# Mutating a minibinder against a Leucobacter phosphopantetheinyl transferase

The target is a 4'-phosphopantetheinyl transferase superfamily protein from Leucobacter, or possibly one domain of it.

Target sequence: MADYLLHHVCGAPAGYDHIGRPIHPTGAGASASHDGVWVVAATARYAIGVDVVAIDRASSIPNSAFDALELTRIGKVVTSEAQLLKARIWAAKEAHLKRLGIGLLRHPGTIVSSPSARHIRILDGNDSSCVALQSLDASHILAVTVLDENTGVQLLEYTAPIDARRYLARTRYSAPERT

The site consists mostly of β-strands rich in alanine, valine and leucine. The binder has 64 residues.

Starting sequence: SSIRRAARAFLNSLLGDDGDAVPFDDDDDEDDEEIIRKFLSAFIRKMRDKMDDKIDYFILVFKI

In silico complex, binder last:
Amino acid sequence: MADYLLHHVCGAPAGYDHIGRPIHPTGAGASASHDGVWVVAATARYAIGVDVVAIDRASSIPNSAFDALELTRIGKVVTSEAQLLKARIWAAKEAHLKRLGIGLLRHPGTIVSSPSARHIRILDGNDSSCVALQSLDASHILAVTVLDENTGVQLLEYTAPIDARRYLARTRYSAPERT
Amino acid sequence: SSIRRAARAFLNSLLGDDGDAVPFDDDDDEDDEEIIRKFLSAFIRKMRDKMDDKIDYFILVFKI
């Protein structure tokens, strides 16, 4: 179980786990992901999932993670666009599954995605998610489940300086889909 | 390493000097997963104390 950090953050029933993550009956959510130099953590009063994905590792994502229509669309674009599209769909599906806390109970290839400019709508049987997507830099994208696409997403970004004695903090904002 | 130093600096900035329960030392046998776990635990604990009726979520991105 190599992914214990991510699984333990996505919320489980009642109690506290070994890493101090709260499991609150009123639906408090937490999610985390890391890849390369990026670490992402979220906590919310509602169920939330996050995933960070390196775009250039999209070739490692198995074709079984995509439904047939997604594979057709991926195959019709040039390699760089295909990598980005695969990364966006994969990150959105992972964030959705983390929000639900049910990774092994859903095969990602059976999950349908409907991408737009800044969001991907996920339909997974009776479960749905709206997932905001944004670039963290040229190599990594972030997926965050949101309550709806009409609300912007505020991120608190912390960057260590060269000497790493303290973090520099700033706010990043991801605009809603409409505009 | 740079990940260990960056995580320590972040935890100190986030938690201040109040001596929160997540221990962090510079023992070289800690790997990156353990450092990230300590970071996540500290973040979740601290941000839950800051949530109220007006603040529904915190999303933090941390660059090492």

Binder residues 57–63 form a strand that hydrogen-bonds to target segments 37–45 and 154–158, while the binder's second helix lies against the neighboring surface. All structures and binding effects here come from computation rather than experiment. Each step mutates the template, meaning the best design so far.

## Step 1: E33→D/F58→Y/I64→L

What do three conservative mutations do together?

Result: They are predicted to weaken binding. In the template, E33 hydrogen-bonds to target H34, F58 touches target L156, and I64 touches target V39. The variant cannot be placed reliably, so the responsible mutation is unknown.

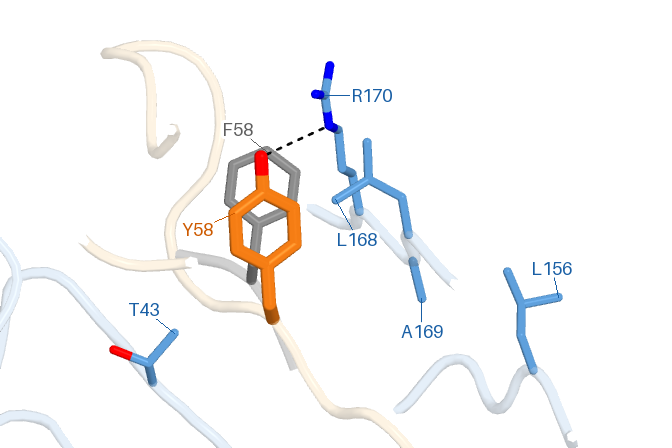
F58→Y near target T43 and L156, with the old side chain gray, the new one orange and target residues blue. Only one of the repeated predictions is pictured each time, with dashes for its possible hydrogen bonds; only those that persist from model to model count as bonds in the text.

## Step 2: E33→H/M51→D/F62→T

What if a helix glutamate becomes histidine and two hydrophobic residues turn polar?

Result: This variant is expected to be a much weaker binder. The template's M51 rests on target T43 and A44, and its F62 on target V39, Y158 and Y167. Polar replacements may suit these largely nonpolar contacts poorly, but there is no dependable pose to check.

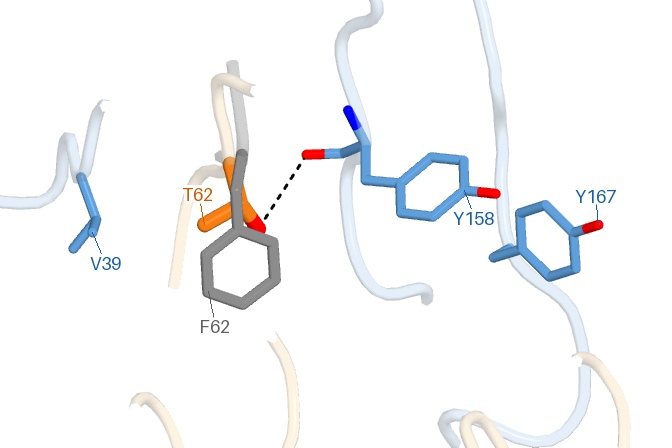
F62→T beside target V39, Y158 and Y167.

## Step 3: D52→T/F62→V

How do threonine in the loop and valine in the strand fare?

Result: The pair is predicted to strengthen binding and enters the template. T52 keeps the backbone hydrogen bond to target R45. V62 gives up phenylalanine's packing against target V39 but retains the backbone bond there and contact with target Y158 and Y167. Binder M51 and Y57 gain contacts with target R45 and V153, respectively. Valine's preference for strands may help, though neither mutation is tested alone.

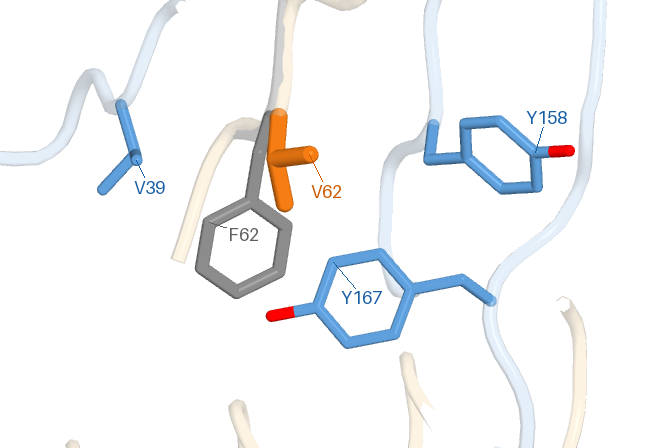
F62→V beside target V39, Y158 and Y167.

## Step 4: I59→V

Does removing one carbon from this strand residue matter?

Result: The mutation is predicted to weaken binding. I59 nestles against target I48 and L155 and bonds to the backbone of target L156, whereas valine only grazes target V40, A41, A42 and V144. The binder shifts, and its E33 loses the bond to target H34. Isoleucine's extra bulk may help seat the strand.

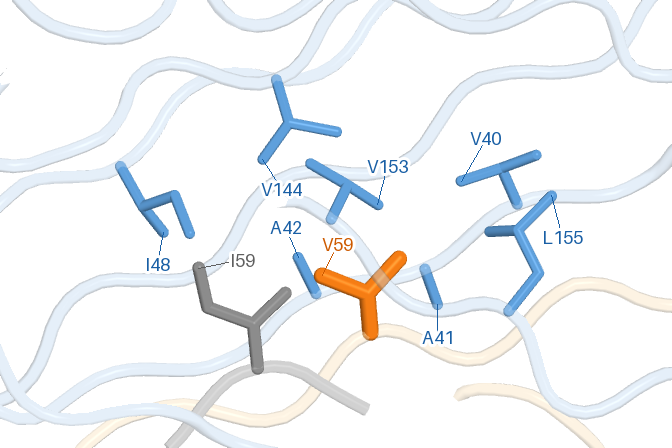
I59→V among target A42, I48, V144 and L155.

## Step 5: R37→E/F58→I

What follows from reversing a helix charge and replacing a strand ring?

Result: A weaker binder is expected. E37 reaches target Y4, where arginine had no lasting contact, and I58 keeps the backbone bond to target T43. However, binder L40, M51 and I59 lose contacts with target A41, R45 and I48, respectively, which may outweigh the gains.

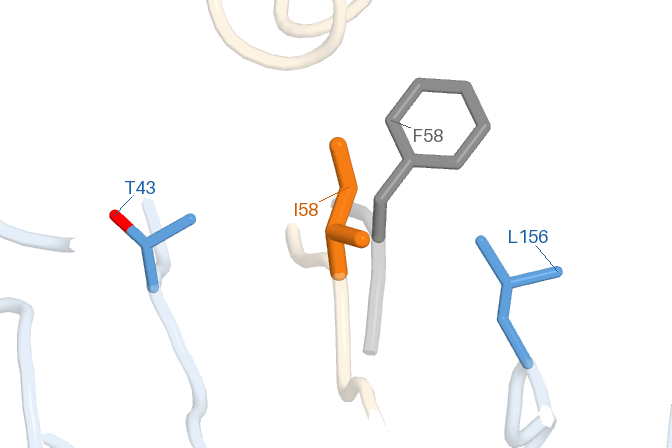
F58→I near target T43 and L156.

## Step 6: E33→R

How does a charge reversal facing target H34 play out?

Result: Predicted binding is about unchanged, and the template keeps E33. Arginine loses glutamate's hydrogen bond to target H34 and finds no stable partner, suggesting that this bond contributes little.

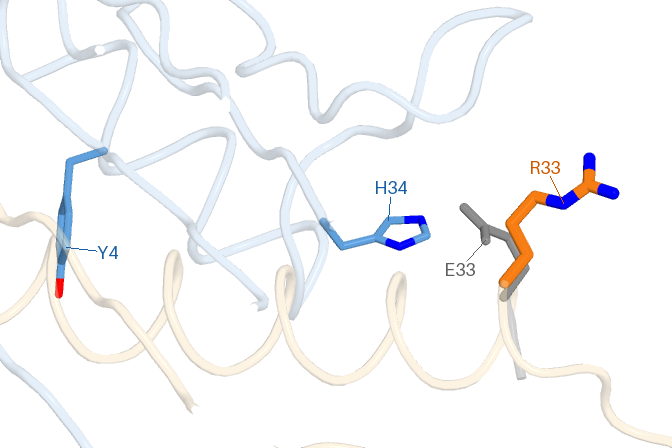
E33→R near target Y4 and H34.

## Step 7: L40→I

What does moving a side-chain branch in the second helix do?

Result: It is predicted to strengthen binding, and I40 is carried forward. Leucine touches target A32 and A41; isoleucine keeps both and adds target V39. Its shape seems to fit this patch of small hydrophobic residues better, even though binder T52 loses its bond to target R45.

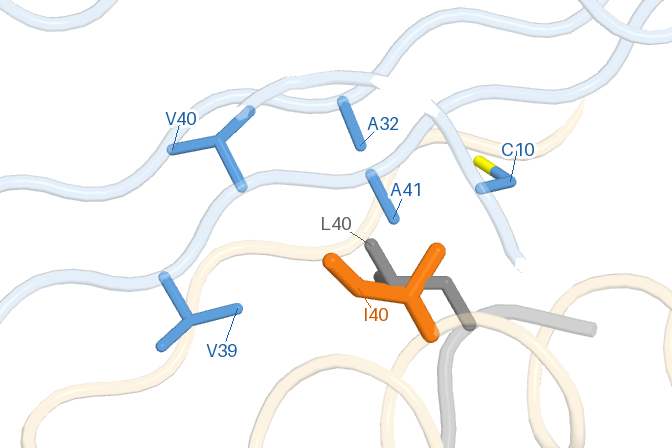
L40→I beside target A32, V39 and A41.

## Step 8: M51→S/K63→Y

What about serine in the loop and tyrosine at the strand's end?

Result: The variant is expected to be a far weaker binder. In the template, M51 covers target T43, A44 and R45, and K63 lies along target V37 and W38. Serine may be too small or tyrosine too bulky, but without a reliable pose both remain guesses.

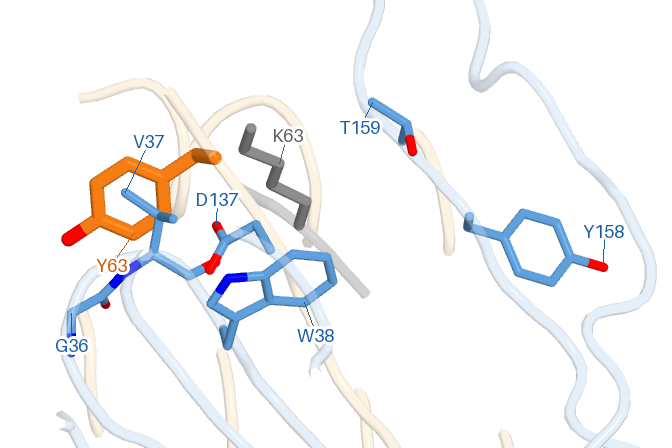
K63→Y near target V37 and W38, with the variant overlaid on the template's pose.

## Step 9: S41→D/F58→L/I64→L

How does the binder respond to an aspartate and two leucines?

Result: Together they are predicted to weaken binding. Position 41 has no lasting contact either way, and L58 and L64 keep their backbone bonds. Packing thins, however: L64 loses target V37, binder I36 loses target V39, and binder I40 loses target A41. No single mutation can be blamed.

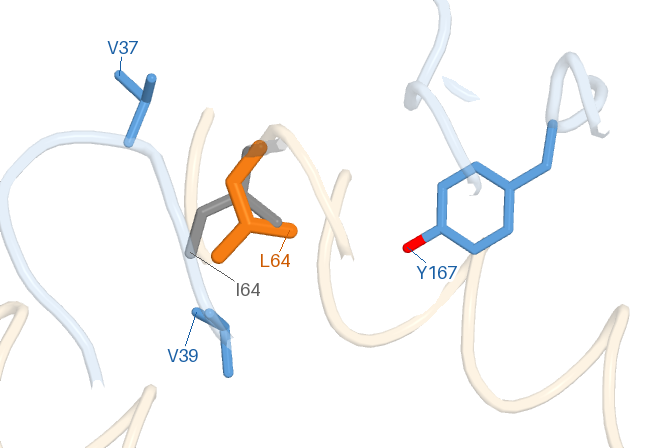
I64→L near target V37, V39 and Y167.

## Step 10: F58→I

What does isoleucine at 58 do on its own?

Result: It is predicted to weaken binding greatly. The backbone bond to target T43 survives, but the binder moves, and its I40, M51 and D56 lose packing with target A41, T43 and R45, respectively. Phenylalanine has no steady side-chain contact with the target in this template, so its ring may act indirectly, supporting the binder's helix and loop.

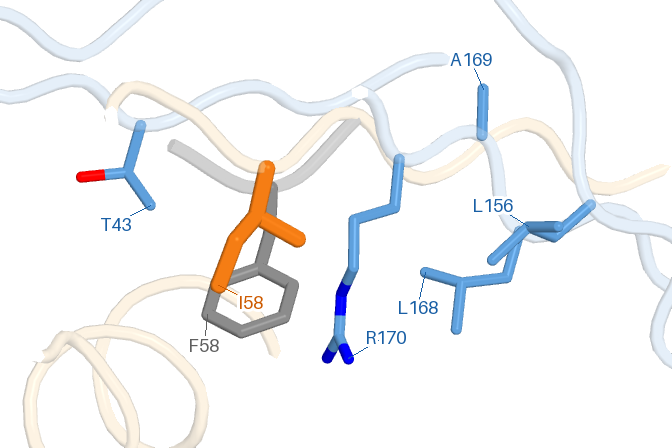
F58→I near target T43, L156 and L168.

## Step 11: Y57→A/I59→V

What happens when two strand side chains shrink?

Result: This design is expected to be a weaker binder. A57 loses tyrosine's contact with target V153, and V59 loses isoleucine's with target I48. The shifted strand makes new backbone-to-backbone bonds with target G152 and Q154, but binder V62 and I64 lose packing against target Y167 and V37. Extra hydrogen bonds apparently do not compensate for the altered fit.

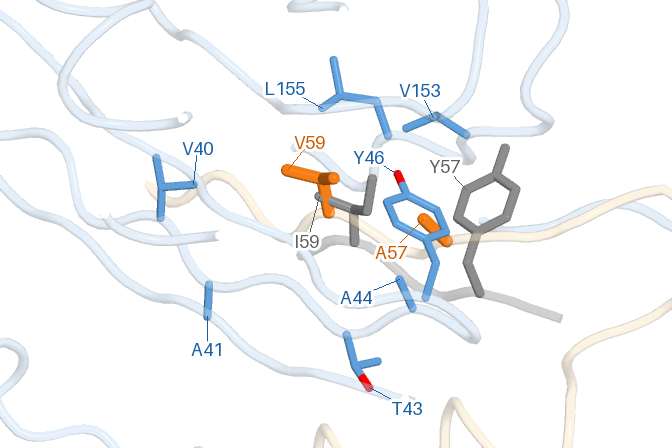
Y57→A/I59→V among target A44, Y46, V153 and L155.

## Step 12: G19→E/D32→R/I59→V

How does valine at 59 fare alongside two charge changes?

Result: A much weaker binder is expected. E19, like glycine, has no stable contact, while R32 gains a bond to the backbone of target G36. The pose shifts, with V59 losing the backbone bond to target L156 and binder Y57 its bond to target Q154. Every V59 variant so far has moved, which casts suspicion on valine.

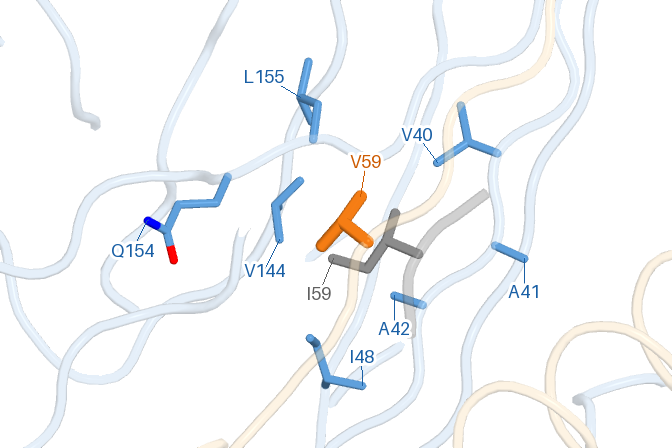
I59→V among target A42, I48, V144 and L155.

## Step 13: M51→L/D53→P/D56→P

What do a leucine and two prolines do in the loop before the strand?

Result: The design is expected to be a stronger binder and becomes the template. L51 preserves methionine's contacts with target T43, A44 and R45. P53 settles against target R45, which aspartate only brushed, and P56 keeps the backbone bond to that arginine while losing packing against it and target Y46. Prolines may stiffen the loop in its bound shape, although the three effects are not separated.

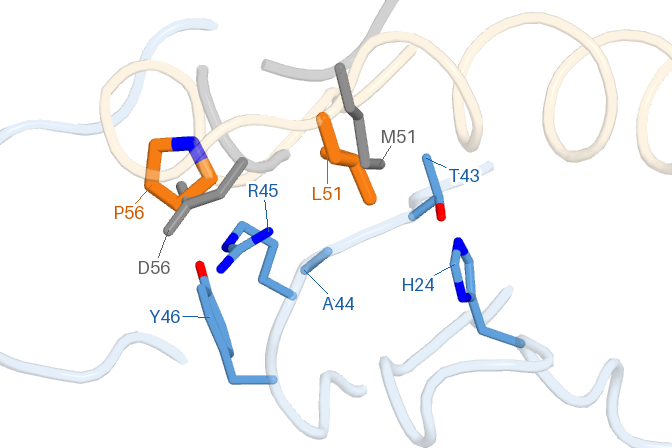
M51→L/D56→P near target T43, A44, R45 and Y46.

## Step 14: R8→E/Y57→P

What if proline starts the strand and a first-helix charge is reversed?

Result: The pair is predicted to weaken binding sharply. The template's R8 has no lasting contact, whereas its Y57 touches target A44 and V153 and bonds to the backbone of target Q154. Proline removes the ring and a backbone NH and may distort the strand, though no trustworthy pose confirms this.

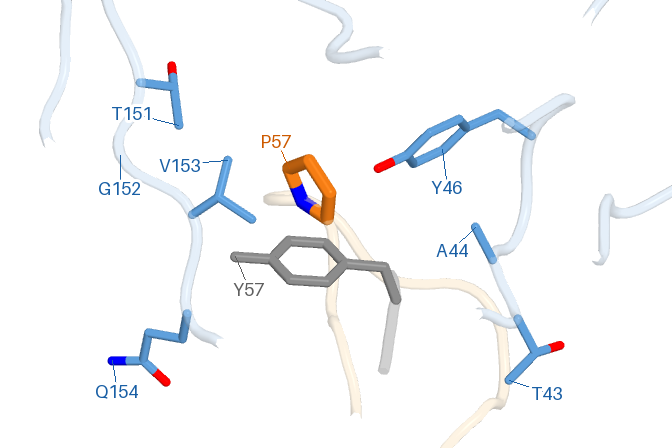
Y57→P near target A44, V153 and Q154, with the variant overlaid on the template's pose.

## Step 15: L15→M/G19→E/S41→D

Do mutations in both helices and a loop alter binding?

Result: Binding is predicted to stay about the same, so the template stands. None of these positions holds a steady target contact before or after, and a new contact between binder I59 and target V144 brings no evident benefit.

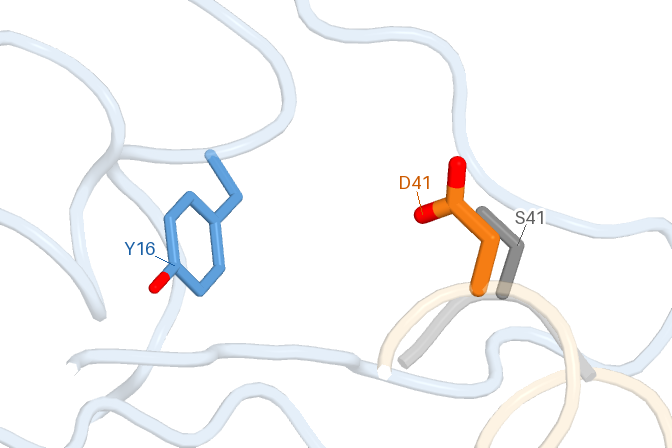
S41→D near target Y16.

## Step 16: R8→E/L15→M

What comes of mutating only the first helix?

Result: Little change in binding is expected, and neither mutation is kept. Neither position engages the target in either design. This tolerance of E8 points to proline as the likely problem in step 14.

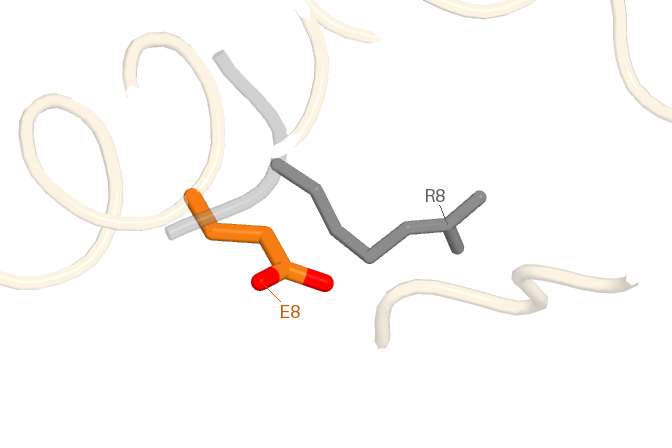
R8→E, with no target residue close enough to draw.

## Step 17: I59→W/K63→L

How do tryptophan and leucine fare in the strand?

Result: They are predicted to weaken binding severely. The template's I59 sits against target A42 and L155, and its K63 against target V37 and W38. Tryptophan may overfill its space, but the variant cannot be positioned with confidence, and losing lysine could also matter.

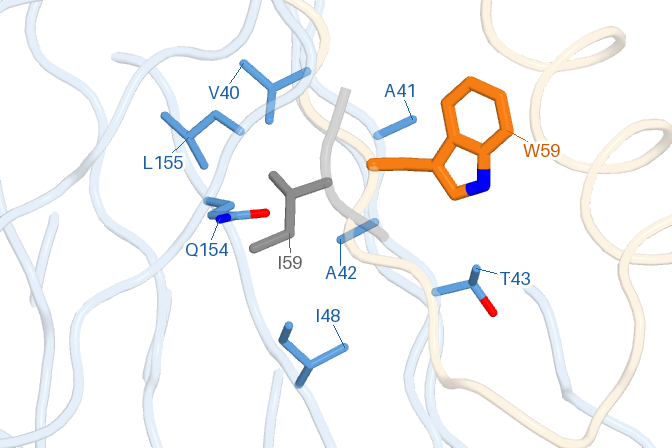
I59→W among target A42, I48 and L155, with the variant overlaid on the template's pose.

## Step 18: G19→E

What does replacing this loop glycine do alone?

Result: Predicted binding is essentially unchanged, and G19 stays. Neither residue makes a lasting target contact, though binder I64 regains packing against target V37. This suggests that E19 is not behind the loss in step 12.

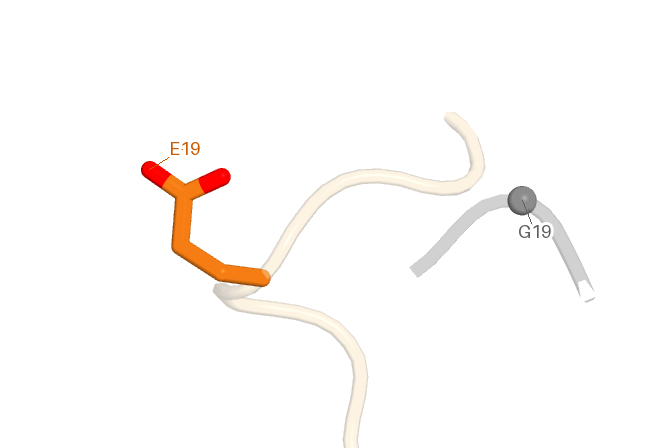
G19→E, with the old binder overlaid on the new pose and no target residue close enough to draw.

## What does this target want from a binder?

The best design comes from step 13 and carries L40→I/M51→L/D52→T/D53→P/D56→P/F62→V. It is expected to be a much stronger binder than the start, with moderate confidence in its modelled interface.

Final sequence: SSIRRAARAFLNSLLGDDGDAVPFDDDDDEDDEEIIRKFISAFIRKMRDKLTPKIPYFILVVKI

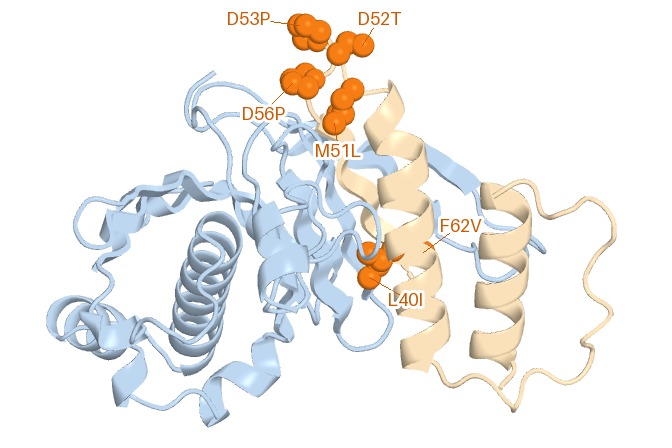
The final complex, with the target pale blue, the binder pale orange and mutated side chains as orange spheres.

The predictions favor a binder strand at 57–63 whose backbone pairs with target strands on both sides. They prefer aromatic Y57 and F58, and isoleucine at 59 against target A42 and L155. Binder L60 and V61 supply further hydrophobic packing but are never varied. Binder V62, K63 and I64 are favored too, although, as for Y57, the evidence comes from combined mutations.

Outside the strand, the predictions favor isoleucine at 40 over target A32, V39 and A41, and a loop with hydrophobic L51 and prolines at 53 and 56 beside target R45.

They disfavor isoleucine at 58 and valine at 59. Less directly, they argue against proline at 57, tryptophan at 59 and small polar residues at 51. The charge changes tried at binder positions 8, 19, 33 and 41 offer no predicted gain.